Tuning a minibinder against a cytochrome c domain protein

The starting design is an 85-residue minibinder with four helices, and modelling cannot say with confidence where it sits on its target, a cytochrome c domain-containing protein from Betaproteobacteria. All structures here, and the direction of every change in binding, are computed and have not been checked by experiment.

Target sequence: MRIPILLAAALSVGAAHAADPVVGRTKANAACAVCHGPNGMSMVPNAPHLAGQPTIYLVEQLKNYRSGKRPHEVMGVIAKPLTDTEIEDLAAWYSSLQISVQVP

Starting binder sequence: DEEEMDRFFDALEEIVRGMSPETRRLARELRRRLREAHEAAKTEEEKRRVRTIFETSRRQAPYYLEAGEEEFRQFLRAAINLLAQ

In silico complex, binder last:
């Protein structure tokens, strides 16, 4: 086994994306807040709150909007240019927001 | 269409006339960027994206205007950034 192969394996370790909620917040404010609010609490009647939604759910739905598996007139357009990295960062941001519920 | 965009922005720029210089600047910037994107769109996908951003902005502007000038500026910035993508 040659030294070049070990160097290539070391380089591949840096390819994994660790979701970053700070980067996600910046992207959300730029691309998502117009409908979902700056804190994931929508102020418009036809966009749901995103704050506190589970990470896996957010990732799956954004990918489904992007591919057309989940059709939507607006979200299909918004999700289309999103990269996997951006989707993961957005999901990390929104899922990090803490919400509280008052039980009646 | 272009006439509908002009009507919306004519009204919006009148509404923001009494607001801060930054808010007026952002409203003019959004108008400029939407017109540029409209003129540059070639494919049906590009045209659909521009139309979606415009229609969404037009429908949501009243809610952000009611929320306050800072929220409205955040709305304007978000719409401008959508066009940059």

Each variant is built on the best design so far, called the current lead, and compared with it. Mutations are always in the binder, and target residues are marked as such.

1. What does Glu45Asp + Arg49Phe + Tyr63Glu + Ala78Arg do to the starting design? Result: It is predicted to weaken binding and is dropped. Three mutations lie in helix 3, and Ala78Arg lies in helix 4. Neither design can be placed reliably on the target, so contacts offer no explanation.

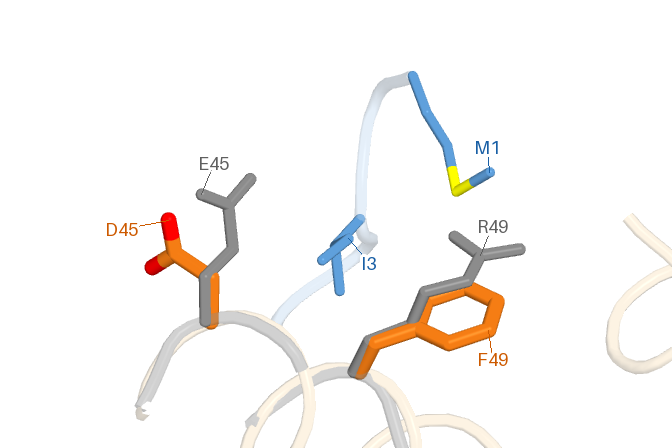
Arg49Phe and Glu45Asp near target Met1 and Ile3, with the old binder laid onto the new pose, old side chains gray, new ones orange and target residues blue. In every panel, a dashed line is a polar contact in that particular model; the text goes by what most predictions agree on, which may be fewer bonds.

2. How does Thr52Ile fare alone? Result: Predicted affinity is essentially unchanged, so the starting design remains the current lead. This helix 3 position trades a hydroxyl group for more hydrocarbon, but the binder's placement stays uncertain.

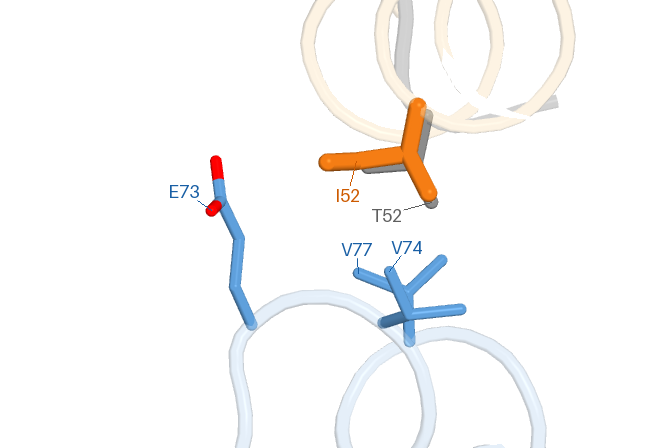
Thr52Ile with target Glu73, Val74 and Val77.

3. What follows from Arg49Ile + Asn81Thr? Result: The variant is a poorer predicted binder and is set aside. It removes a positive charge from helix 3 and an amide from helix 4, but without a dependable pose the cause is unclear.

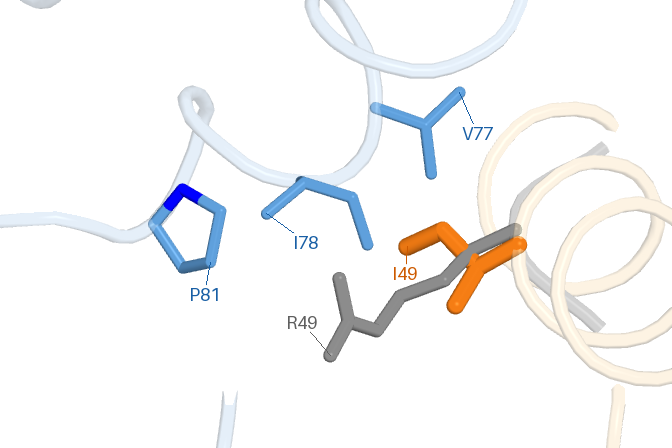
Arg49Ile with target Val77, Ile78 and Pro81.

4. What about Thr52Ile + Ala78Gly? Result: The pair is expected to enhance affinity, and this variant becomes the current lead. The binder now has a well-defined position, with Ile52 resting against target Glu73, Val74 and Val77, and Gly78 grazing target Ala30 and Val34. Since Thr52Ile alone makes no clear difference, the glycine matters, at least alongside Ile52. Losing a methyl group may let helix 4 approach the target more closely.

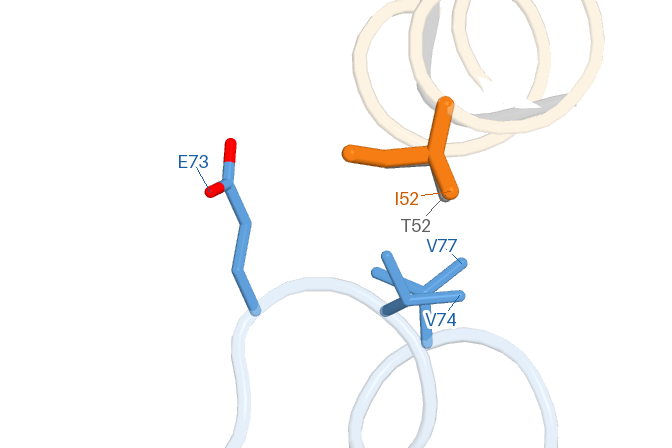
Thr52Ile beside target Glu73, Val74 and Val77.

5. What is the effect of Glu45Asp + Tyr63Leu + Ala79Ile + Leu82Phe? Result: The set is predicted to weaken binding greatly and is not kept. In the current lead, Tyr63 lies against target Val44 and Pro45, and Leu82 against target Ala31 and Ile78, while Glu45 skims target Lys80 and Ala79 skims target Val34. The variant has no reliable placement. Extra bulk on helix 4 could crowd the interface, though no single mutation can be blamed.

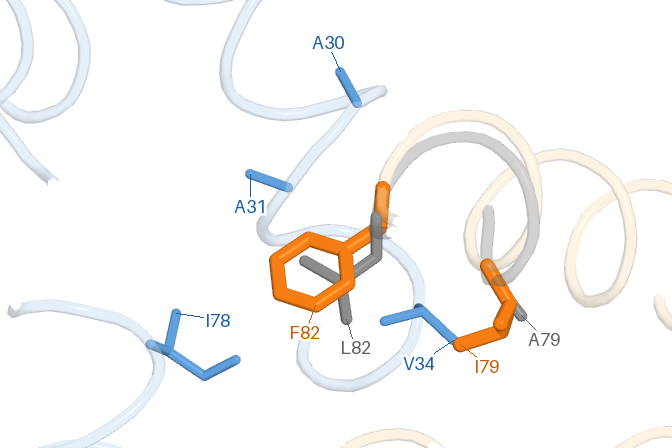
Leu82Phe and Ala79Ile, laid onto the earlier pose, with target Ala30, Ala31, Val34 and Ile78.

6. How does Arg49Ala + Tyr63Phe compare? Result: It is a far poorer predicted binder, and the current lead stands. Arg49 leans on target Val77 and Tyr63 on target Val44 and Pro45, but after mutation the pose is uncertain. Phenylalanine preserves the ring, whereas alanine removes most of the arginine, making position 49 the likelier cause.

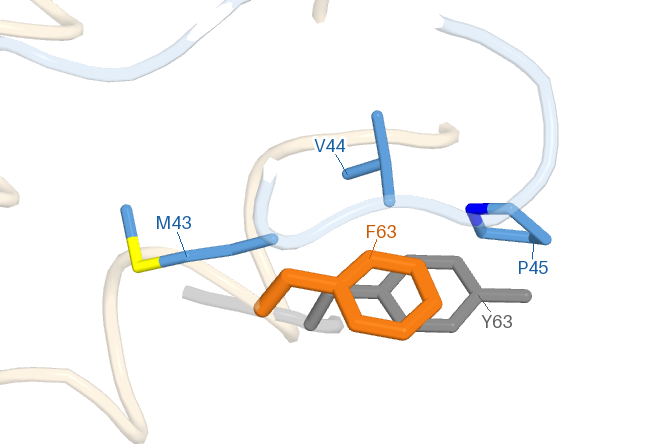
Tyr63Phe with target Met43, Val44 and Pro45.

7. What happens with Arg48Leu + Arg49Ile? Result: The pair is expected to reduce affinity sharply and is discarded. Both arginines contact target Val77 in the current lead, and their replacement leaves no trustworthy pose. Hydrophobic character alone seems insufficient beside this valine, so arginine's reach or charge may matter.

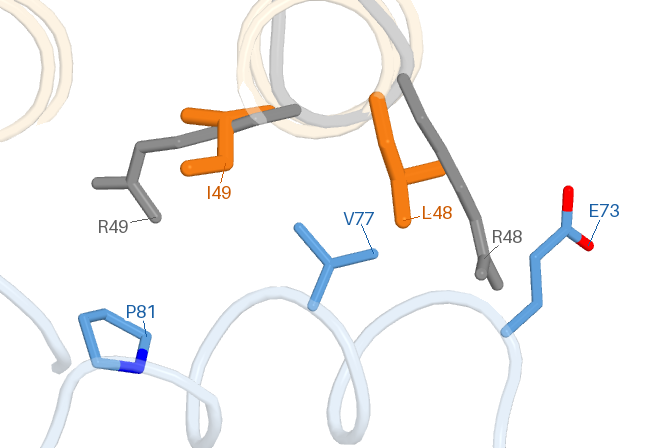
Arg49Ile and Arg48Leu, laid onto the earlier pose, with target Glu73, Val77 and Pro81.

8. What comes of Glu44Pro + Ser57Leu + Gln60Met + Tyr63His? Result: These helix 3 mutations are predicted to strengthen binding, and all are carried forward. Met60 keeps the glutamine's contact with target Val44 and adds target Val34 and Cys35, while Leu57 newly brushes target Val34. His63 meets target Val44 and Pro45 as the tyrosine does, and position 44 makes no lasting contact either way. Elsewhere, Arg49 gains a hydrogen bond to the backbone of target Val77 as Arg48 leaves that residue. Fuller coverage of a nonpolar patch may contribute.

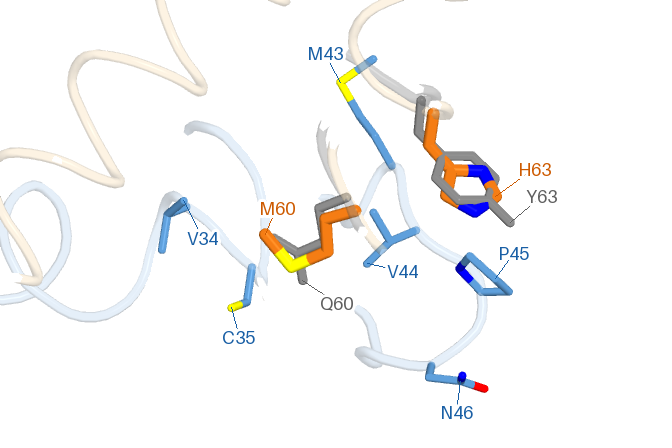
Gln60Met and Tyr63His with target Val34, Cys35, Val44 and Pro45.

9. What does Ile15Ala + Arg49Ala do? Result: A large loss of affinity is expected, so the pair is dropped. Ile15, in helix 1, has no stable target contact, whereas Arg49 both presses on target Val77 and hydrogen-bonds to its backbone. Alanine's methyl group cannot supply that bond or that reach, which may be why the pose becomes unreliable.

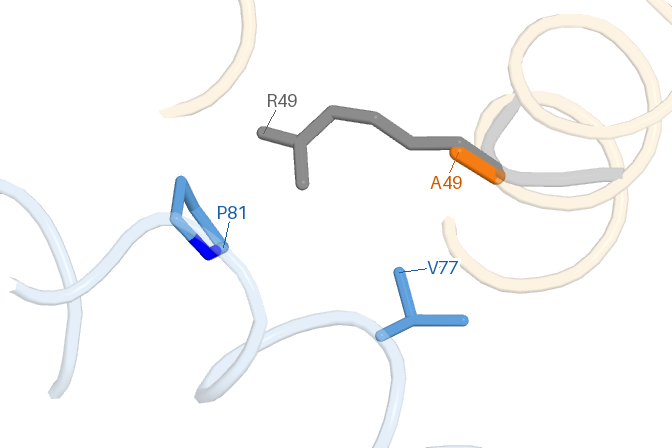
Arg49Ala, laid onto the earlier pose, with target Val77 and Pro81.

10. How does Ile15Ala + Leu30Phe + Thr56Ser fare? Result: It is a better predicted binder and becomes the current lead. Positions 15 and 30 remain without steady target contacts. Where Thr56 only grazes target Cys35 and Val74, the smaller Ser56 settles against that valine. Ile53 gains packing with target Val77, and Leu57 takes over from Met60 at target Val34, suggesting that helix 3 seats a little differently. The tolerance of Ile15Ala here also points to Arg49Ala as the problem in variant 9.

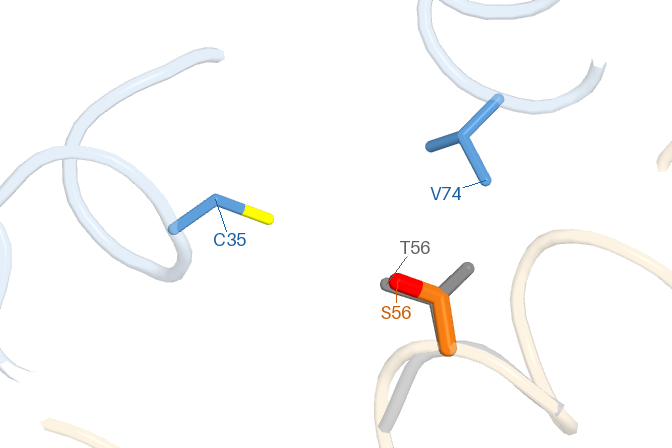
Thr56Ser with target Cys35 and Val74.

11. What is predicted for Ile53Trp + Glu71Trp + Gly78Trp? Result: The trio is predicted to weaken binding severely and is rejected. In the current lead, Ile53 meets target Val77, Glu71 meets target Met43, and Gly78 lies just within reach of target Ala30 and Val34. With the tryptophans, no dependable placement emerges. Their large rings probably do not all fit, particularly at position 78, where even alanine appears less suitable than glycine.

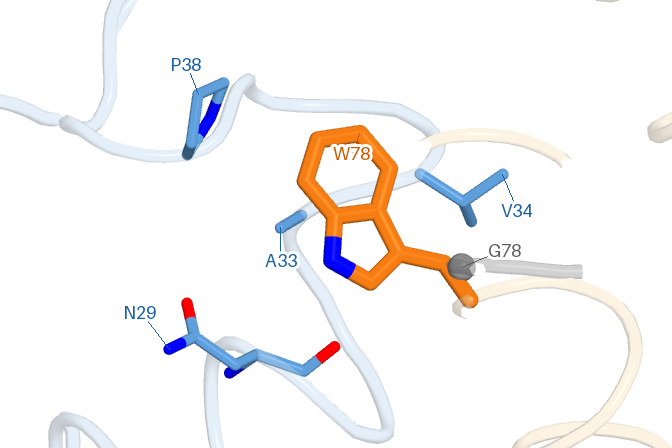
Gly78Trp with target Asn29, Ala33, Val34 and Pro38.

12. What follows from Tyr64Val + Glu66Arg + Ala67Arg + Glu71Pro? Result: The combination is expected to enhance affinity and is retained. Arg67 packs against target Met43, which alanine only skims. Pro71 preserves the glutamate's contact with that methionine, and position 66 stays unengaged. However, Val64 gives up the tyrosine's hydrogen bond to the backbone of target Val34 and touches target Met43 and Val44 more lightly, while His63 loses target Val44. The contacts alone therefore do not explain the gain.

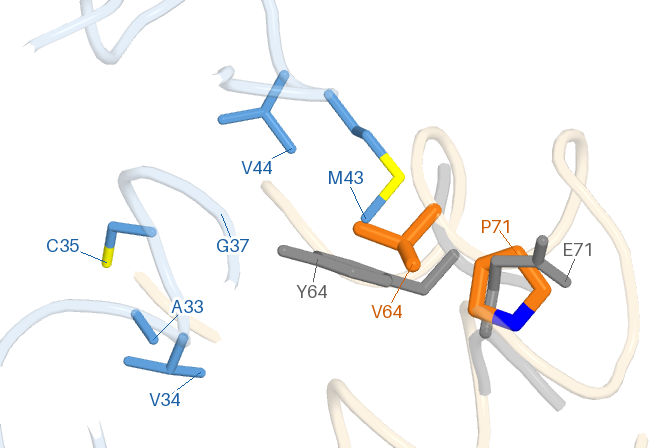
Tyr64Val and Glu71Pro with target Val34, Cys35, Met43 and Val44.

13. What about Ile52Thr + Ser56Phe + Arg59Tyr? Result: This is a much poorer predicted binder, and the current lead is unchanged. Thr52 still meets target Glu73, Val74 and Val77, Phe56 adds target Cys35 to its contact with target Val74, and the light touch of position 59 moves from target Val74 to target Pro45 and Asn46. Meanwhile, Leu57 loses target Val34, and Arg67 and Pro71 lose target Met43. A ring at position 56 may prop the surfaces apart, though it is not tested alone.

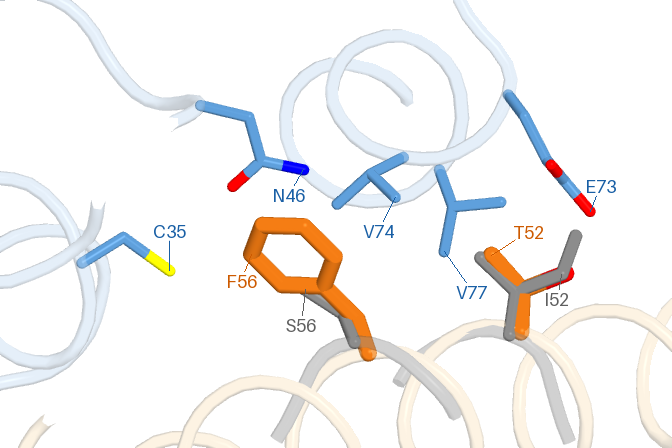
Ile52Thr and Ser56Phe with target Cys35, Asn46, Glu73, Val74 and Val77.

14. How does Arg59Leu + Arg67Phe + Phe75Trp + Leu82Ser compare? Result: It is expected to reduce affinity greatly and is not adopted. In the current lead, Leu82 nestles among target Ala31, Val34 and Ile78, and its backbone hydrogen-bonds to that of target Ala30. Phe75 covers target Val34, Arg67 meets target Met43, and Arg59 grazes target Val74. The variant cannot be positioned with confidence. Serine seems ill suited to the leucine's nonpolar surroundings, but the other mutations may contribute.

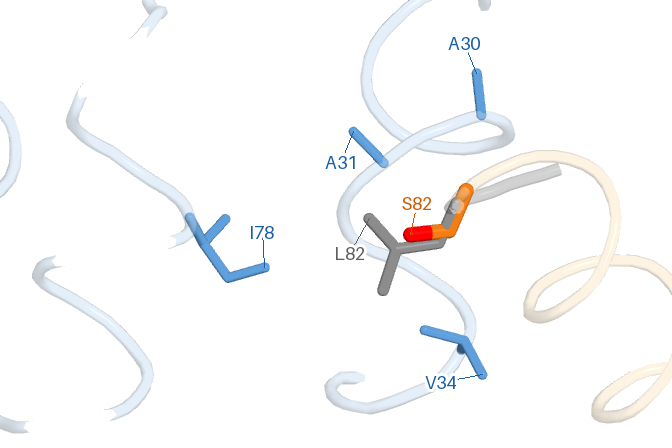
Leu82Ser, laid onto the earlier pose, with target Ala30, Ala31, Val34 and Ile78.

15. What does Phe75Met do by itself? Result: It is predicted to weaken binding sharply, so phenylalanine stays. The ring sits firmly on target Val34, which methionine scarcely reaches. Met60 picks up that valine, but Leu57 loses it, and Pro71 loses target Met43. A broad, rigid ring may support this part of the interface in a way a flexible chain cannot.

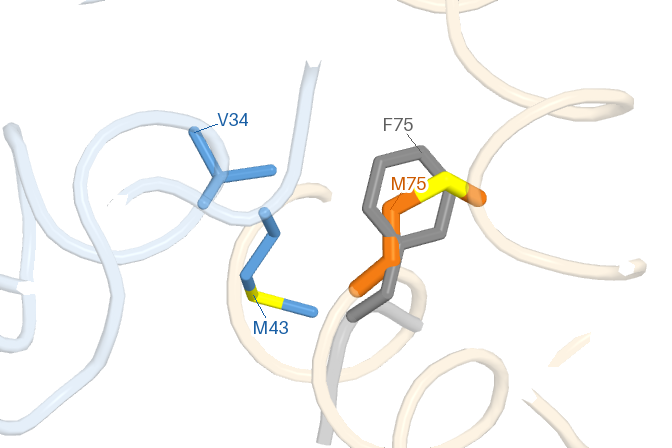
Phe75Met with target Val34 and Met43.

16. What is the effect of Gln85Asp? Result: The mutation is expected to reduce affinity and is left out. Gln85, in the binder's terminal loop, hydrogen-bonds to target Lys27, whereas Asp85 makes no persistent contact. Although its charge complements lysine, aspartate is probably too short to reach.

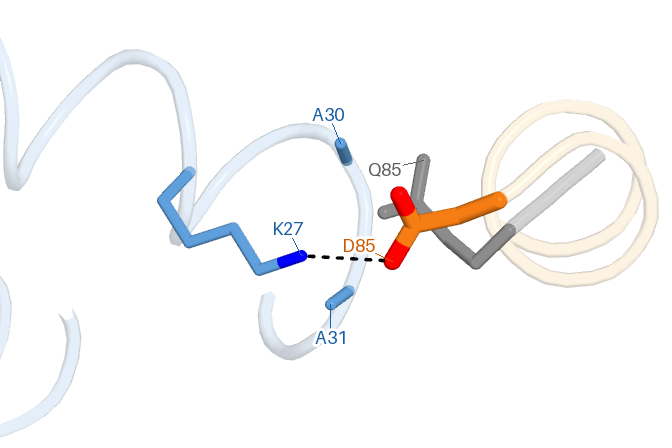
Gln85Asp with target Lys27, Ala30 and Ala31.

17. What happens with Met60Asn? Result: It is predicted to strengthen binding and joins the current lead. Asn60 keeps the methionine's contact with target Val44 but not target Cys35, and Pro71 loses target Met43. These losses do not account for the improvement, though a shorter polar side chain may be easier to accommodate here.

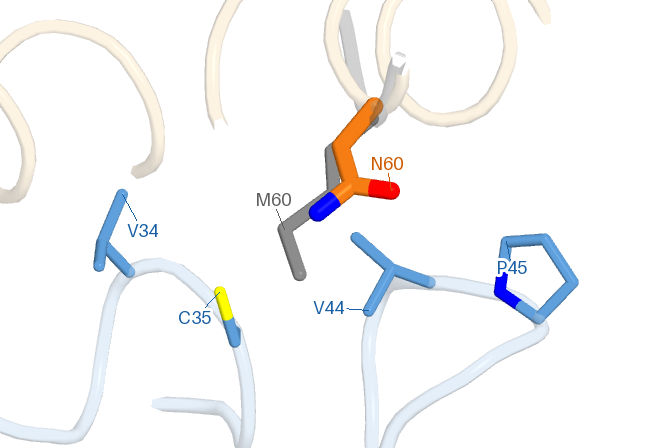
Met60Asn with target Val34, Cys35, Val44 and Pro45.

18. What comes of His38Ala + Ile52Val + Leu57Thr + Ala79Val? Result: The variant is a poorer predicted binder and is set aside. Val52 retains target Val74 and Val77 but loses target Glu73, Thr57 drops away from target Val34, and Ser56 loses target Val74. Position 38 has no steady contact before or after. In return, Val79 sits more fully on target Val34, Arg59 forms a salt bridge with target Glu73, and Gln85 meets target Ala30. The lost packing along helix 3 plausibly outweighs these gains.

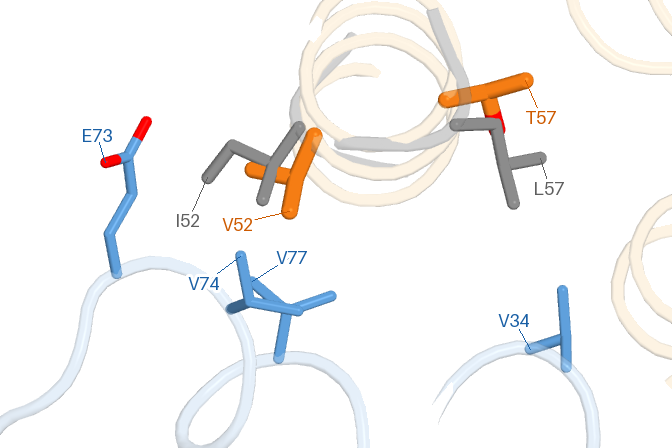
Ile52Val and Leu57Thr with target Val34, Glu73, Val74 and Val77.

19. How does Arg51Tyr + Leu57Ile + Asn81Thr + Leu82Gly fare? Result: Predicted binding is far weaker, and the current lead stands. Before mutation, Leu57 contacts target Val34, Asn81 contacts target Ala30, and Arg51 has no lasting target partner. Leu82 rests on target Ala31 and Ile78 and makes its backbone hydrogen bond to target Ala30. Afterwards the pose is uncertain. Glycine removes the leucine side chain and can loosen a helix, a plausible cause that this variant does not isolate.

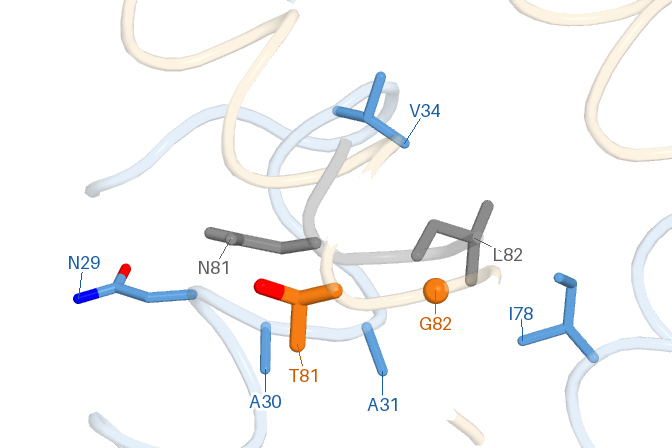
Leu82Gly and Asn81Thr, laid onto the earlier pose, with target Ala30, Ala31, Val34 and Ile78.

The best design overall is variant 17, a far better predicted binder than the start, with a confidently modelled interface. It carries Ile15Ala + Leu30Phe + Glu44Pro + Thr52Ile + Thr56Ser + Ser57Leu + Gln60Asn + Tyr63His + Tyr64Val + Glu66Arg + Ala67Arg + Glu71Pro + Ala78Gly.

Final binder sequence: DEEEMDRFFDALEEAVRGMSPETRRLAREFRRRLREAHEAAKTPEEKRRVRIIFESLRRNAPHVLRRGEEPFRQFLRGAINLLAQ

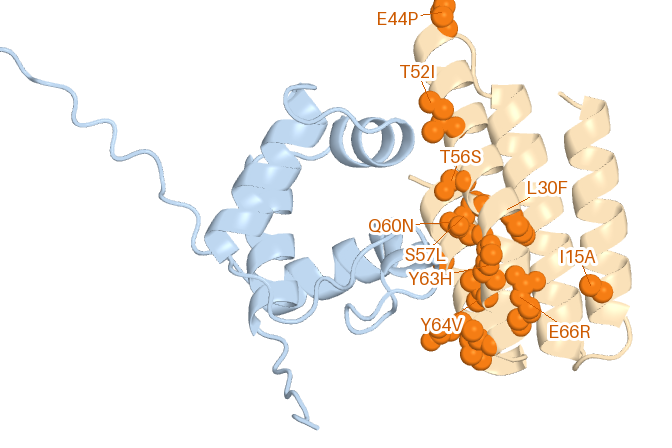
The whole final complex, with the target pale blue, the binder pale orange and side chains that differ from the start as orange spheres.

What does this target want from a binder? The predictions favor close, mostly nonpolar packing from helices 3 and 4. On helix 3, the long Arg49 and the branched Ile52 and Ile53 gather around target Val77, a small Ser56 fits against target Val74, and Leu57 covers target Val34. Further along, the modestly sized Asn60, His63 and Val64 meet target Val44, Pro45 and Met43, respectively. Glu55 lies close to the like-charged target Glu73, a possible repulsion that remains untested.

On helix 4, the predictions favor an aromatic Phe75 over target Val34, glycine at position 78, Asn81 against target Ala30, and Leu82 against target Ala31 and Ile78. Just beyond, Gln85 offers a polar side chain long enough to reach target Lys27. The evidence is most direct for positions 60, 75, 78 and 85, as the other preferences rest on grouped mutations.

The predictions argue against replacing Arg49 or Leu82, since every variant that does so is a poorer predicted binder. They also disfavor methionine at position 75 and aspartate at position 85 and, less certainly, large side chains at positions 53, 56 and 78 or smaller ones at positions 52 and 57.